Side-chain swaps in a minibinder against a bacterial DUF2591 protein

The target, a bacterial DUF2591 domain-containing protein: MPWTIENALNDDAIERTEETPTGYSFWLKGIPTEIRVVLAVNPTNCGFNFYLSHYIHTPTQAGKYCPSRPWGDYEAYALHLAVTAITQHYKEAITAGHKPNENWLIANQNSI

The starting binder, 91 residues long: GDKEFEKLIQDFLFVEFQFDRVIKHHPNLSLEILRVFRRRFRRIKRALSKYRDDDSEAVQIIFRRIDRLLRQIARYERRSKRRLKRRKRKQ

The two are predicted to dock like this:
Amino acid sequence: MPWTIENALNDDAIERTEETPTGYSFWLKGIPTEIRVVLAVNPTNCGFNFYLSHYIHTPTQAGKYCPSRPWGDYEAYALHLAVTAITQHYKEAITAGHKPNENWLIANQNSI
Amino acid sequence: GDKEFEKLIQDFLFVEFQFDRVIKHHPNLSLEILRVFRRRFRRIKRALSKYRDDDSEAVQIIFRRIDRLLRQIARYERRSKRRLKRRKRKQ
Repeated sequence: MPWTIENALNDDAIERTEETPTGYSFWLKGIPTEIRVVLAVNPTNCGFNFYLSHYIHTPTQAGKYCPSRPWGDYEAYALHLAVTAITQHYKEAITAGHKPNENWLIANQNSI
Repeated sequence: GDKEFEKLIQDFLFVEFQFDRVIKHHPNLSLEILRVFRRRFRRIKRALSKYRDDDSEAVQIIFRRIDRLLRQIARYERRSKRRLKRRKRKQ
């Protein structure tokens, strides 16, 4: 199943999205923090590396989640992986009964 | 503000550096990747357009550079389309 930009951003946890010069931004329902995704073409293989402005640490996570595969073969797939690296854990926390909290998002000092 | 403008300049330099590296490593670049870079440069130009009335020499230089890069991308696209057309004729 091929991903598109539209369906990569069409996630139940997302309240709002926005195009940016180097990728996309999105906002989680109930959290005002802008999450920025930079999608960079890897010159070696022409795949796409993703860089997130934040990582997520919710009450249902044992520790910080660091994506094991911070890249995809094409732009929309890389975006999908970046989005789910955040929304998967957000959804788990919501399902477990936690209310959305801005403190779940921790700024990544070495990215965008 | 000044931070937003600086970020846009950094974004431009980042994308330009990527493009230069990509075309150096891939002389027969796919239409898909060329279209990604065209979209990136167009987005940067659009975001910078609100600074055009500031008469900044830096903004004008970047606009001219983006237009040059977009013309270069167009040339690569024509080359790529011709290669695909030649392959189809060998059917």

The site centers on target strand residues Val38, Ala40, Val41, Cys46 and Phe48, bordered by loops bearing Pro21, Thr22 and Pro43 and by the acidic Glu19 and Glu75. The binder approaches with its first two helices and the loop between them.

All structures and binding changes here are computed by a structure prediction model, not measured. Each variant is built from and compared with the parent, meaning the best design so far. Swapped residues always belong to the binder.

1. Q: What does Arg39 to Tyr do in helix 2? A: It is predicted to be deleterious. Arg39 forms a salt bridge with target Glu75, whereas Tyr lies against target Glu19 and hydrogen-bonds to it. An uncharged ring seems a poor substitute beside these acids, and binder Arg40 and Arg43 also lose contacts.

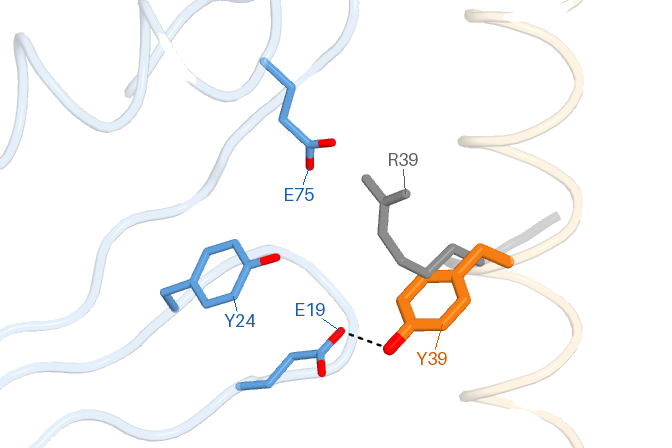
Arg39 to Tyr near target Glu19, Tyr24 and Glu75, with the old side chain gray, the new one orange and target residues blue. Here and below, any dashes link polar atoms that lie close in one sampled model; the description keeps to bonds found in a majority of the models.

2. Q: What about Leu8 to Ser, Phe37 to Tyr, Arg39 to Gln and Arg43 to Gln together? A: The set is predicted to be strongly deleterious, and the model cannot place the binder reliably. In the parent, Leu8 grazes target Pro21, Phe37 covers target Val41, and the arginines pair with target Glu75 and Glu19. Losing both charges may matter, but no swap is isolated.

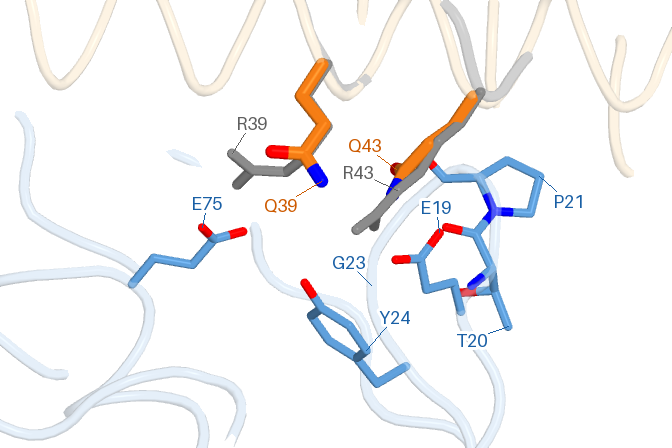
Arg43 to Gln and Arg39 to Gln, overlaid on the parent's pose near target Glu19, Tyr24 and Glu75.

3. Q: How do Leu8 to Lys, His26 to Tyr, Arg40 to Ser and Ile44 to Met fare? A: The combination is predicted to be strongly deleterious, with no dependable binding pose. Leu8 and Ile44 are peripheral, but His26 hydrogen-bonds to the target backbone at Pro43 and Thr44, and Arg40 reaches target Glu75 and the Leu39 backbone. Ser is probably too short for that job, though the blame may be shared.

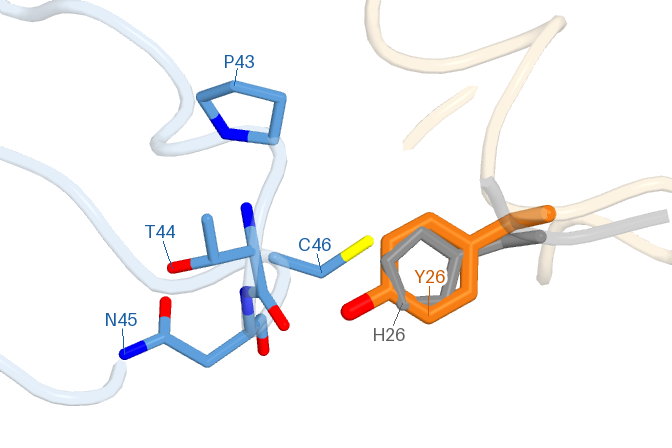
His26 to Tyr beside target Pro43, Thr44, Asn45 and Cys46.

4. Q: What happens with Ile33 to Val in helix 2? A: This swap is predicted to be deleterious. Ile33 nestles against target Cys46 and Phe48. Val, one carbon smaller, loses Phe48 and only brushes target Val41 and Cys46, suggesting that this hydrophobic patch needs the longer reach.

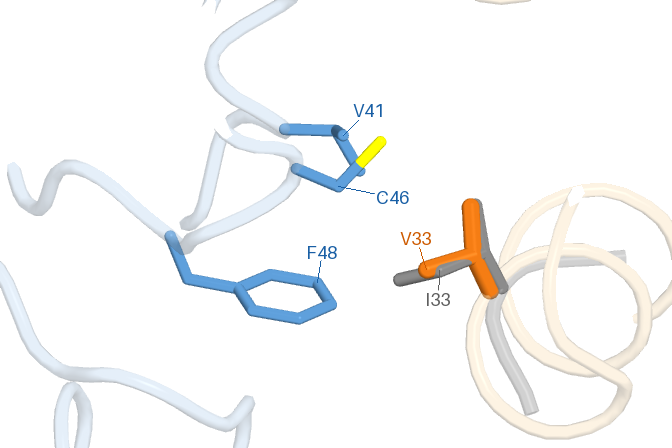
Ile33 to Val with target Val41, Cys46 and Phe48.

5. Q: And Arg21 to Phe in helix 1? A: Phe is predicted to be deleterious here. Both side chains rest on target Pro43. Elsewhere, binder His26 loses its hydrogen bond to target Thr44 while binder Arg40 gains contacts, so the contacts offer no clear explanation.

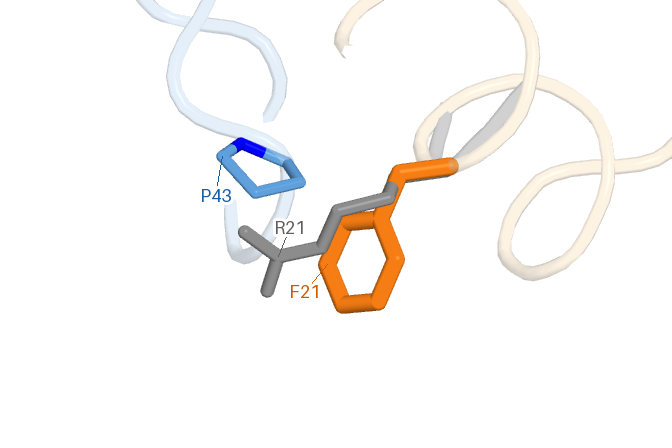
Arg21 to Phe beside target Pro43.

6. Q: What comes of Gln18 to Asn in helix 1? A: It is predicted to be beneficial, and this variant becomes the parent. Asn keeps the hydrogen bond to the backbone of target Val41 but gives up contact with target Ala40, while binder Ile33 now reaches Val41. The shorter amide may let the helices settle closer to the strand.

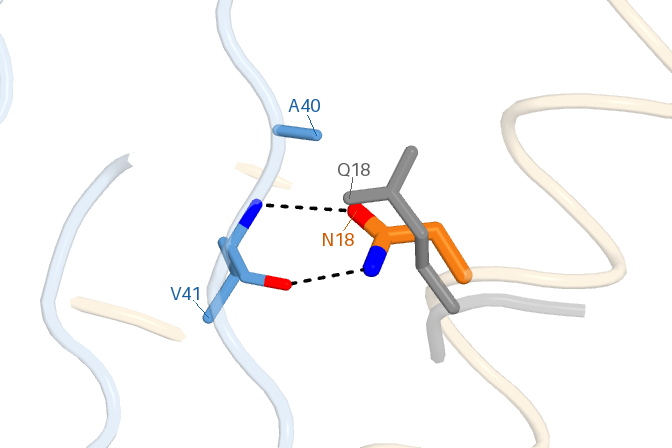
Gln18 to Asn with target Ala40 and Val41.

7. Q: How does His26 to Asn fare in the connecting loop? A: The swap is predicted to be neutral, so His stays. Asn retains the contact with target Cys46 and the hydrogen bond to the target's Pro43 backbone, losing the one to Thr44. With contacts both gained and lost elsewhere, a smaller hydrogen-bond donor appears sufficient.

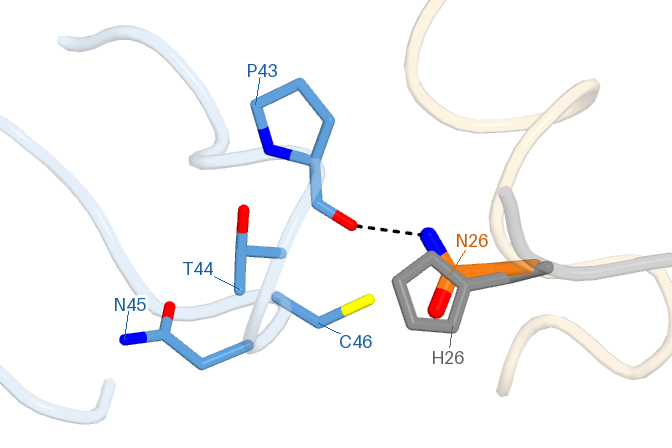
His26 to Asn beside target Pro43, Thr44, Asn45 and Cys46.

8. Q: What about Asp11 to Glu, Leu29 to Met, Arg39 to Met and Arg40 to Leu? A: Together they are predicted to be strongly deleterious, leaving the binder's placement uncertain. In the parent, Asp11 meets target Pro21 and Thr22, Leu29 skims target Cys46, and both arginines pair with target Glu75. Replacing those charges with hydrophobic groups is a plausible cause.

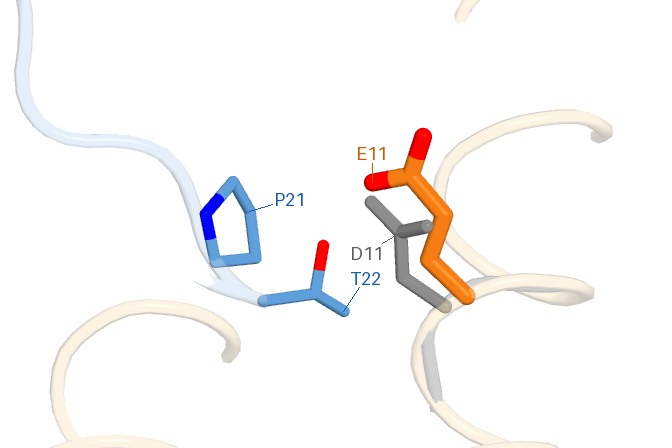
Asp11 to Glu, overlaid on the parent's pose near target Pro21 and Thr22.

9. Q: What follows from Val15 to Ile, Leu29 to Glu, Val36 to Phe and Phe37 to Tyr? A: This variant is predicted to be strongly deleterious. Ile15 leans further into target Thr22, Glu29 stays peripheral, Tyr37 still covers target Val41, and Phe36 extends beyond target Phe48 to Val41 and Glu75. However, binder Ile33 loses target Cys46, and binder Asp11 and His26 lose contacts too. The added bulk may push neighbors out of place.

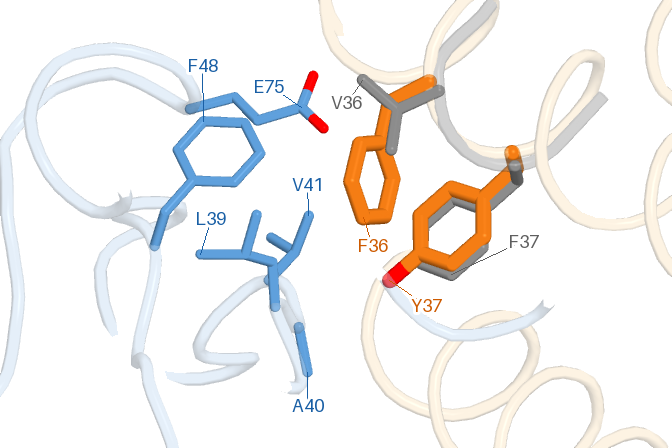
Val36 to Phe and Phe37 to Tyr with target Val41, Phe48 and Glu75.

10. Q: What does Phe14 to Tyr do in helix 1? A: It is predicted to be neutral, and the parent keeps Phe. Either ring covers target Val38 and Ala40, although Tyr loses target Ile112. The shared ring seems to do the work, with no net return from the hydroxyl.

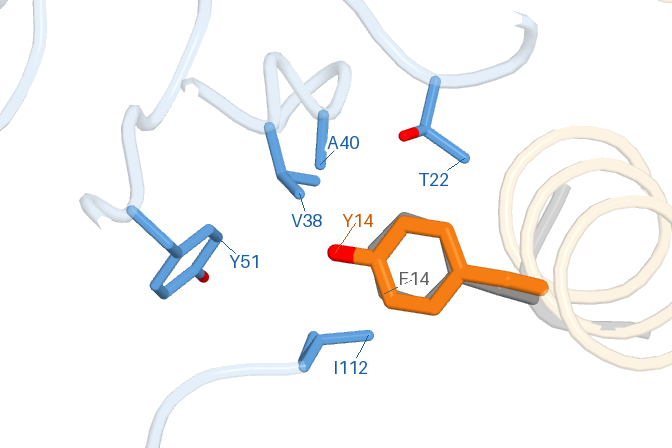
Phe14 to Tyr with target Thr22, Val38, Ala40, Tyr51 and Ile112.

11. Q: And Val15 to Ala, next door? A: Ala is predicted to be deleterious. Val15 only grazes target Thr22, and Ala makes no lasting contact. Yet binder Ile33 loses target Cys46, and binder Arg40 loses target Thr22 and its Glu75 salt bridge. Val15 may therefore help position the residues that bind.

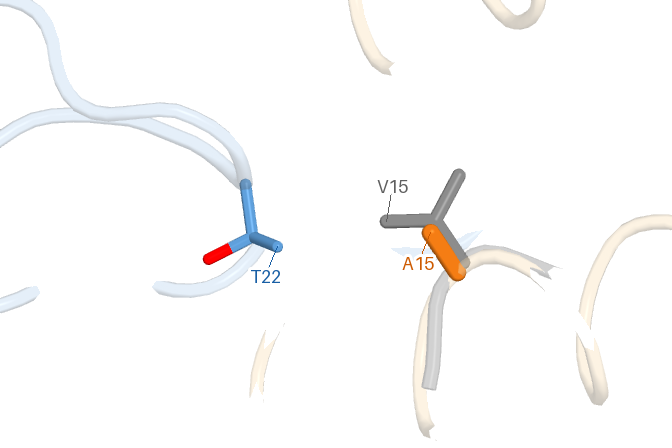
Val15 to Ala near target Thr22.

12. Q: How do Leu8 to Gln, Asp11 to Glu, Phe14 to Val and Arg21 to Phe combine? A: They are predicted to be strongly deleterious. Gln8, Glu11 and Phe21 keep their predecessors' contacts, but Val14 abandons target Val38, Ala40 and Ile112 and reaches only Thr22. Uncovering that surface probably costs something, although Phe21 is already unfavorable alone.

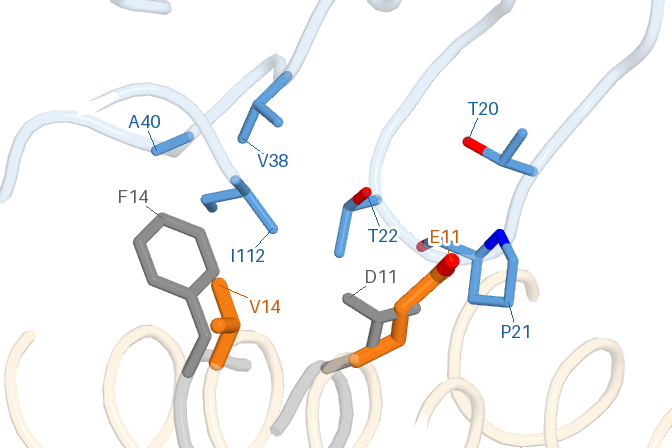
Phe14 to Val and Asp11 to Glu with target Pro21, Thr22, Val38, Ala40 and Ile112.

13. Q: What happens with Val36 to Arg in helix 2? A: The swap is predicted to be deleterious. Arg keeps Val's contact with target Phe48 and adds a salt bridge to target Glu75, while binder Arg43 loses hydrogen bonds to target Thr20, Gly23 and Tyr24. Binder Arg39 and Arg40 already serve Glu75, so another large side chain may just crowd the area, as Phe might have here.

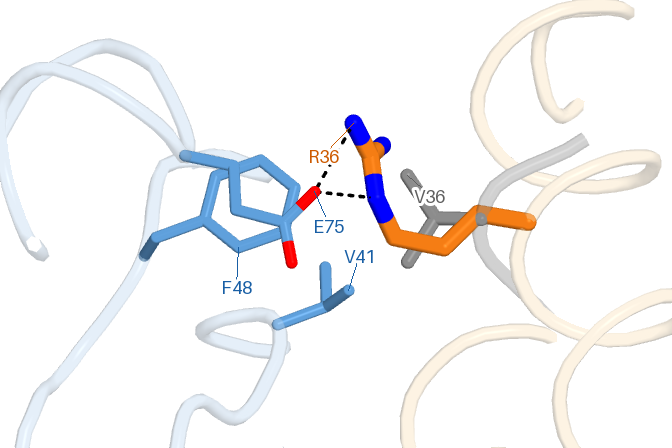
Val36 to Arg with target Val41, Phe48 and Glu75.

14. Q: What about Asp11 to Glu, Arg43 to Leu, Ala47 to Leu and Arg82 to Ala? A: The set is predicted to be beneficial, and all four swaps enter the new parent. Leu43 gives up Arg's hydrogen bonds and its salt bridge to target Glu19, instead lying along target Glu19, Thr20 and Pro21. Leu47 reaches Pro21, which Ala could not, and binder Arg39 now pairs with Glu19 as well as target Glu75. Glu11 keeps Asp's contacts, and position 82 remains off the interface in helix 3. Hydrophobic cover for the proline may explain the gain, but no single swap can claim it.

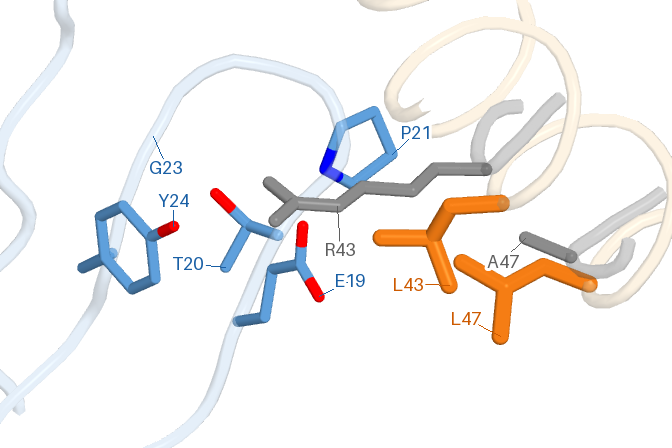
Arg43 to Leu and Ala47 to Leu with target Glu19, Thr20, Pro21, Gly23 and Tyr24.

15. Q: How do Glu11 to His, Asn18 to Asp, Arg39 to Gln and Arg40 to Ala fare? A: They are predicted to be strongly deleterious, and no trustworthy pose emerges. The swaps alter a contact with target Pro21 and Thr22, remove the amide that bonds to the target's Val41 backbone, and strip the charges facing target Glu19 and Glu75. Any of these could contribute.

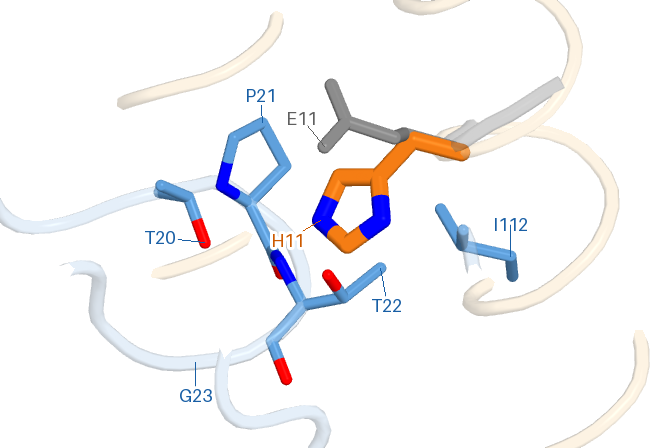
Glu11 to His, overlaid on the parent's pose near target Pro21, Thr22 and Ile112.

16. Q: And Phe14 to Glu, Arg39 to Gln, Arg40 to Ile and Leu43 to Met? A: This combination is predicted to be strongly deleterious. Met43 preserves Leu's contacts, but Glu14 leaves target Val38 and Ala40, Gln39 holds nothing, and Ile40 merely skims target Pro21. Losing the aromatic cover and the salt bridges at once likely accounts for the drop.

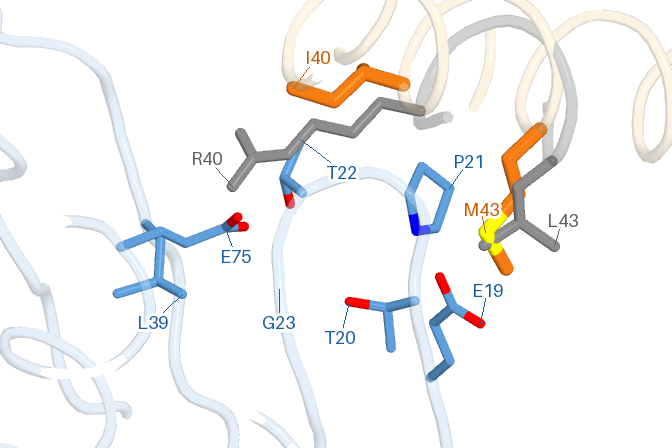
Leu43 to Met and Arg40 to Ile with target Glu19, Pro21, Thr22, Leu39 and Glu75.

17. Q: What does Arg21 to Leu do? A: It is predicted to be neutral, so Arg remains. Leu rests against target Pro43 just as Arg does. The charge appears dispensable, and the earlier result with Phe may reflect the ring's shape.

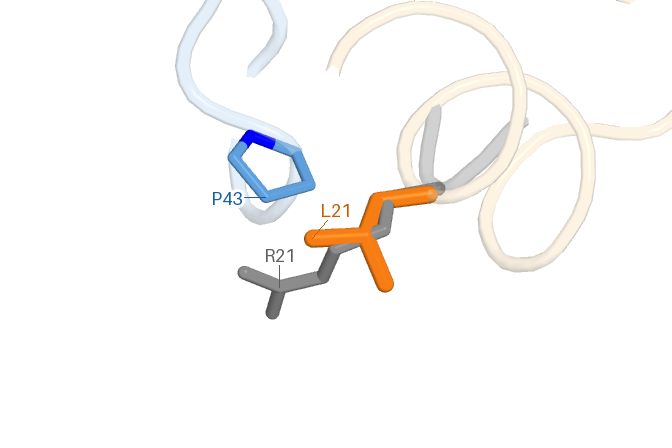
Arg21 to Leu beside target Pro43.

18. Q: What about His25 to Ala, at the end of helix 1? A: This swap is predicted to be neutral and is not kept. Both residues sit at the fringe of target Pro43, so the imidazole seems to contribute little.

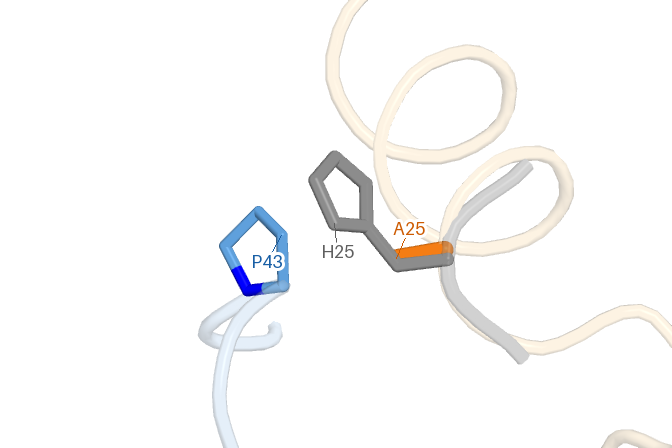
His25 to Ala near target Pro43.

19. Q: How does Lys7 to Arg fare in helix 1? A: Arg is predicted to be neutral, leaving the parent unchanged. It adds a salt bridge to target Glu34 but, like Lys, puts a positive charge near target Arg36. That lingering repulsion may limit the benefit.

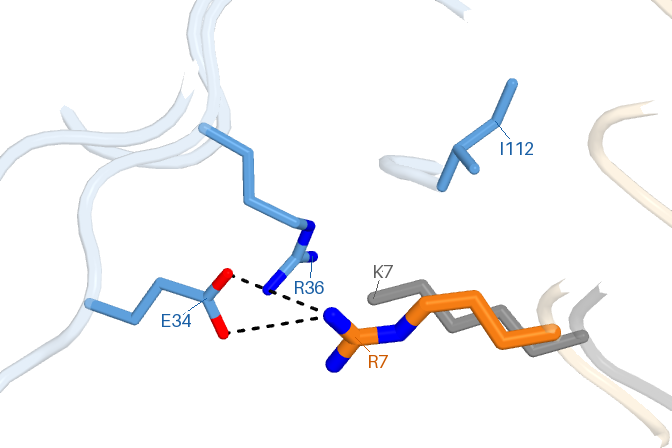
Lys7 to Arg with target Glu34, Arg36 and Ile112.

The best design overall is variant 14: GDKEFEKLIQEFLFVEFNFDRVIKHHPNLSLEILRVFRRRFRLIKRLLSKYRDDDSEAVQIIFRRIDRLLRQIARYERRSKARLKRRKRKQ

It carries Gln18 to Asn, Asp11 to Glu, Arg43 to Leu, Ala47 to Leu and Arg82 to Ala. Its interface is confidently modelled, and its predicted binding is far better than the starting design's.

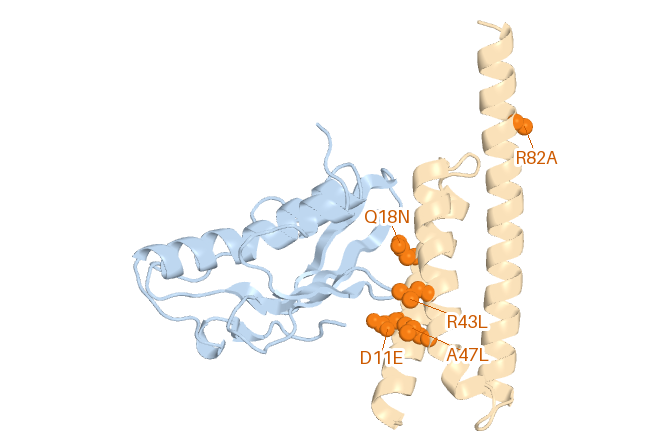
The final complex, with the target pale blue, the binder pale orange and side chains that differ from the start as orange spheres.

So what does this target want? The predictions favor well-fitted hydrophobic side chains: an aromatic ring at binder position 14 over target Val38 and Ala40, Ile33 and compact Val36 against target Phe48, and Val15 in support. Binder Val22 and Phe37 cover target Val41, though neither is tested alone. Binder Leu43 and Leu47 around target Pro21 are favored as part of a group of swaps.

On the polar side, the predictions favor binder Asn18 at the target's Val41 backbone, His or Asn at binder position 26 by the target's Pro43 backbone, and binder Arg39 and Arg40 facing the target's acids. The case for Arg40 rests on combined swaps. Binder positions 7 and 25 tolerate the swaps tried, and position 21 accepts Leu.

The predictions argue against removing the charges at binder positions 39 and 40, shrinking 14, 15 or 33, enlarging 36, or placing Phe at 21. An added salt bridge does not by itself guarantee better predicted binding.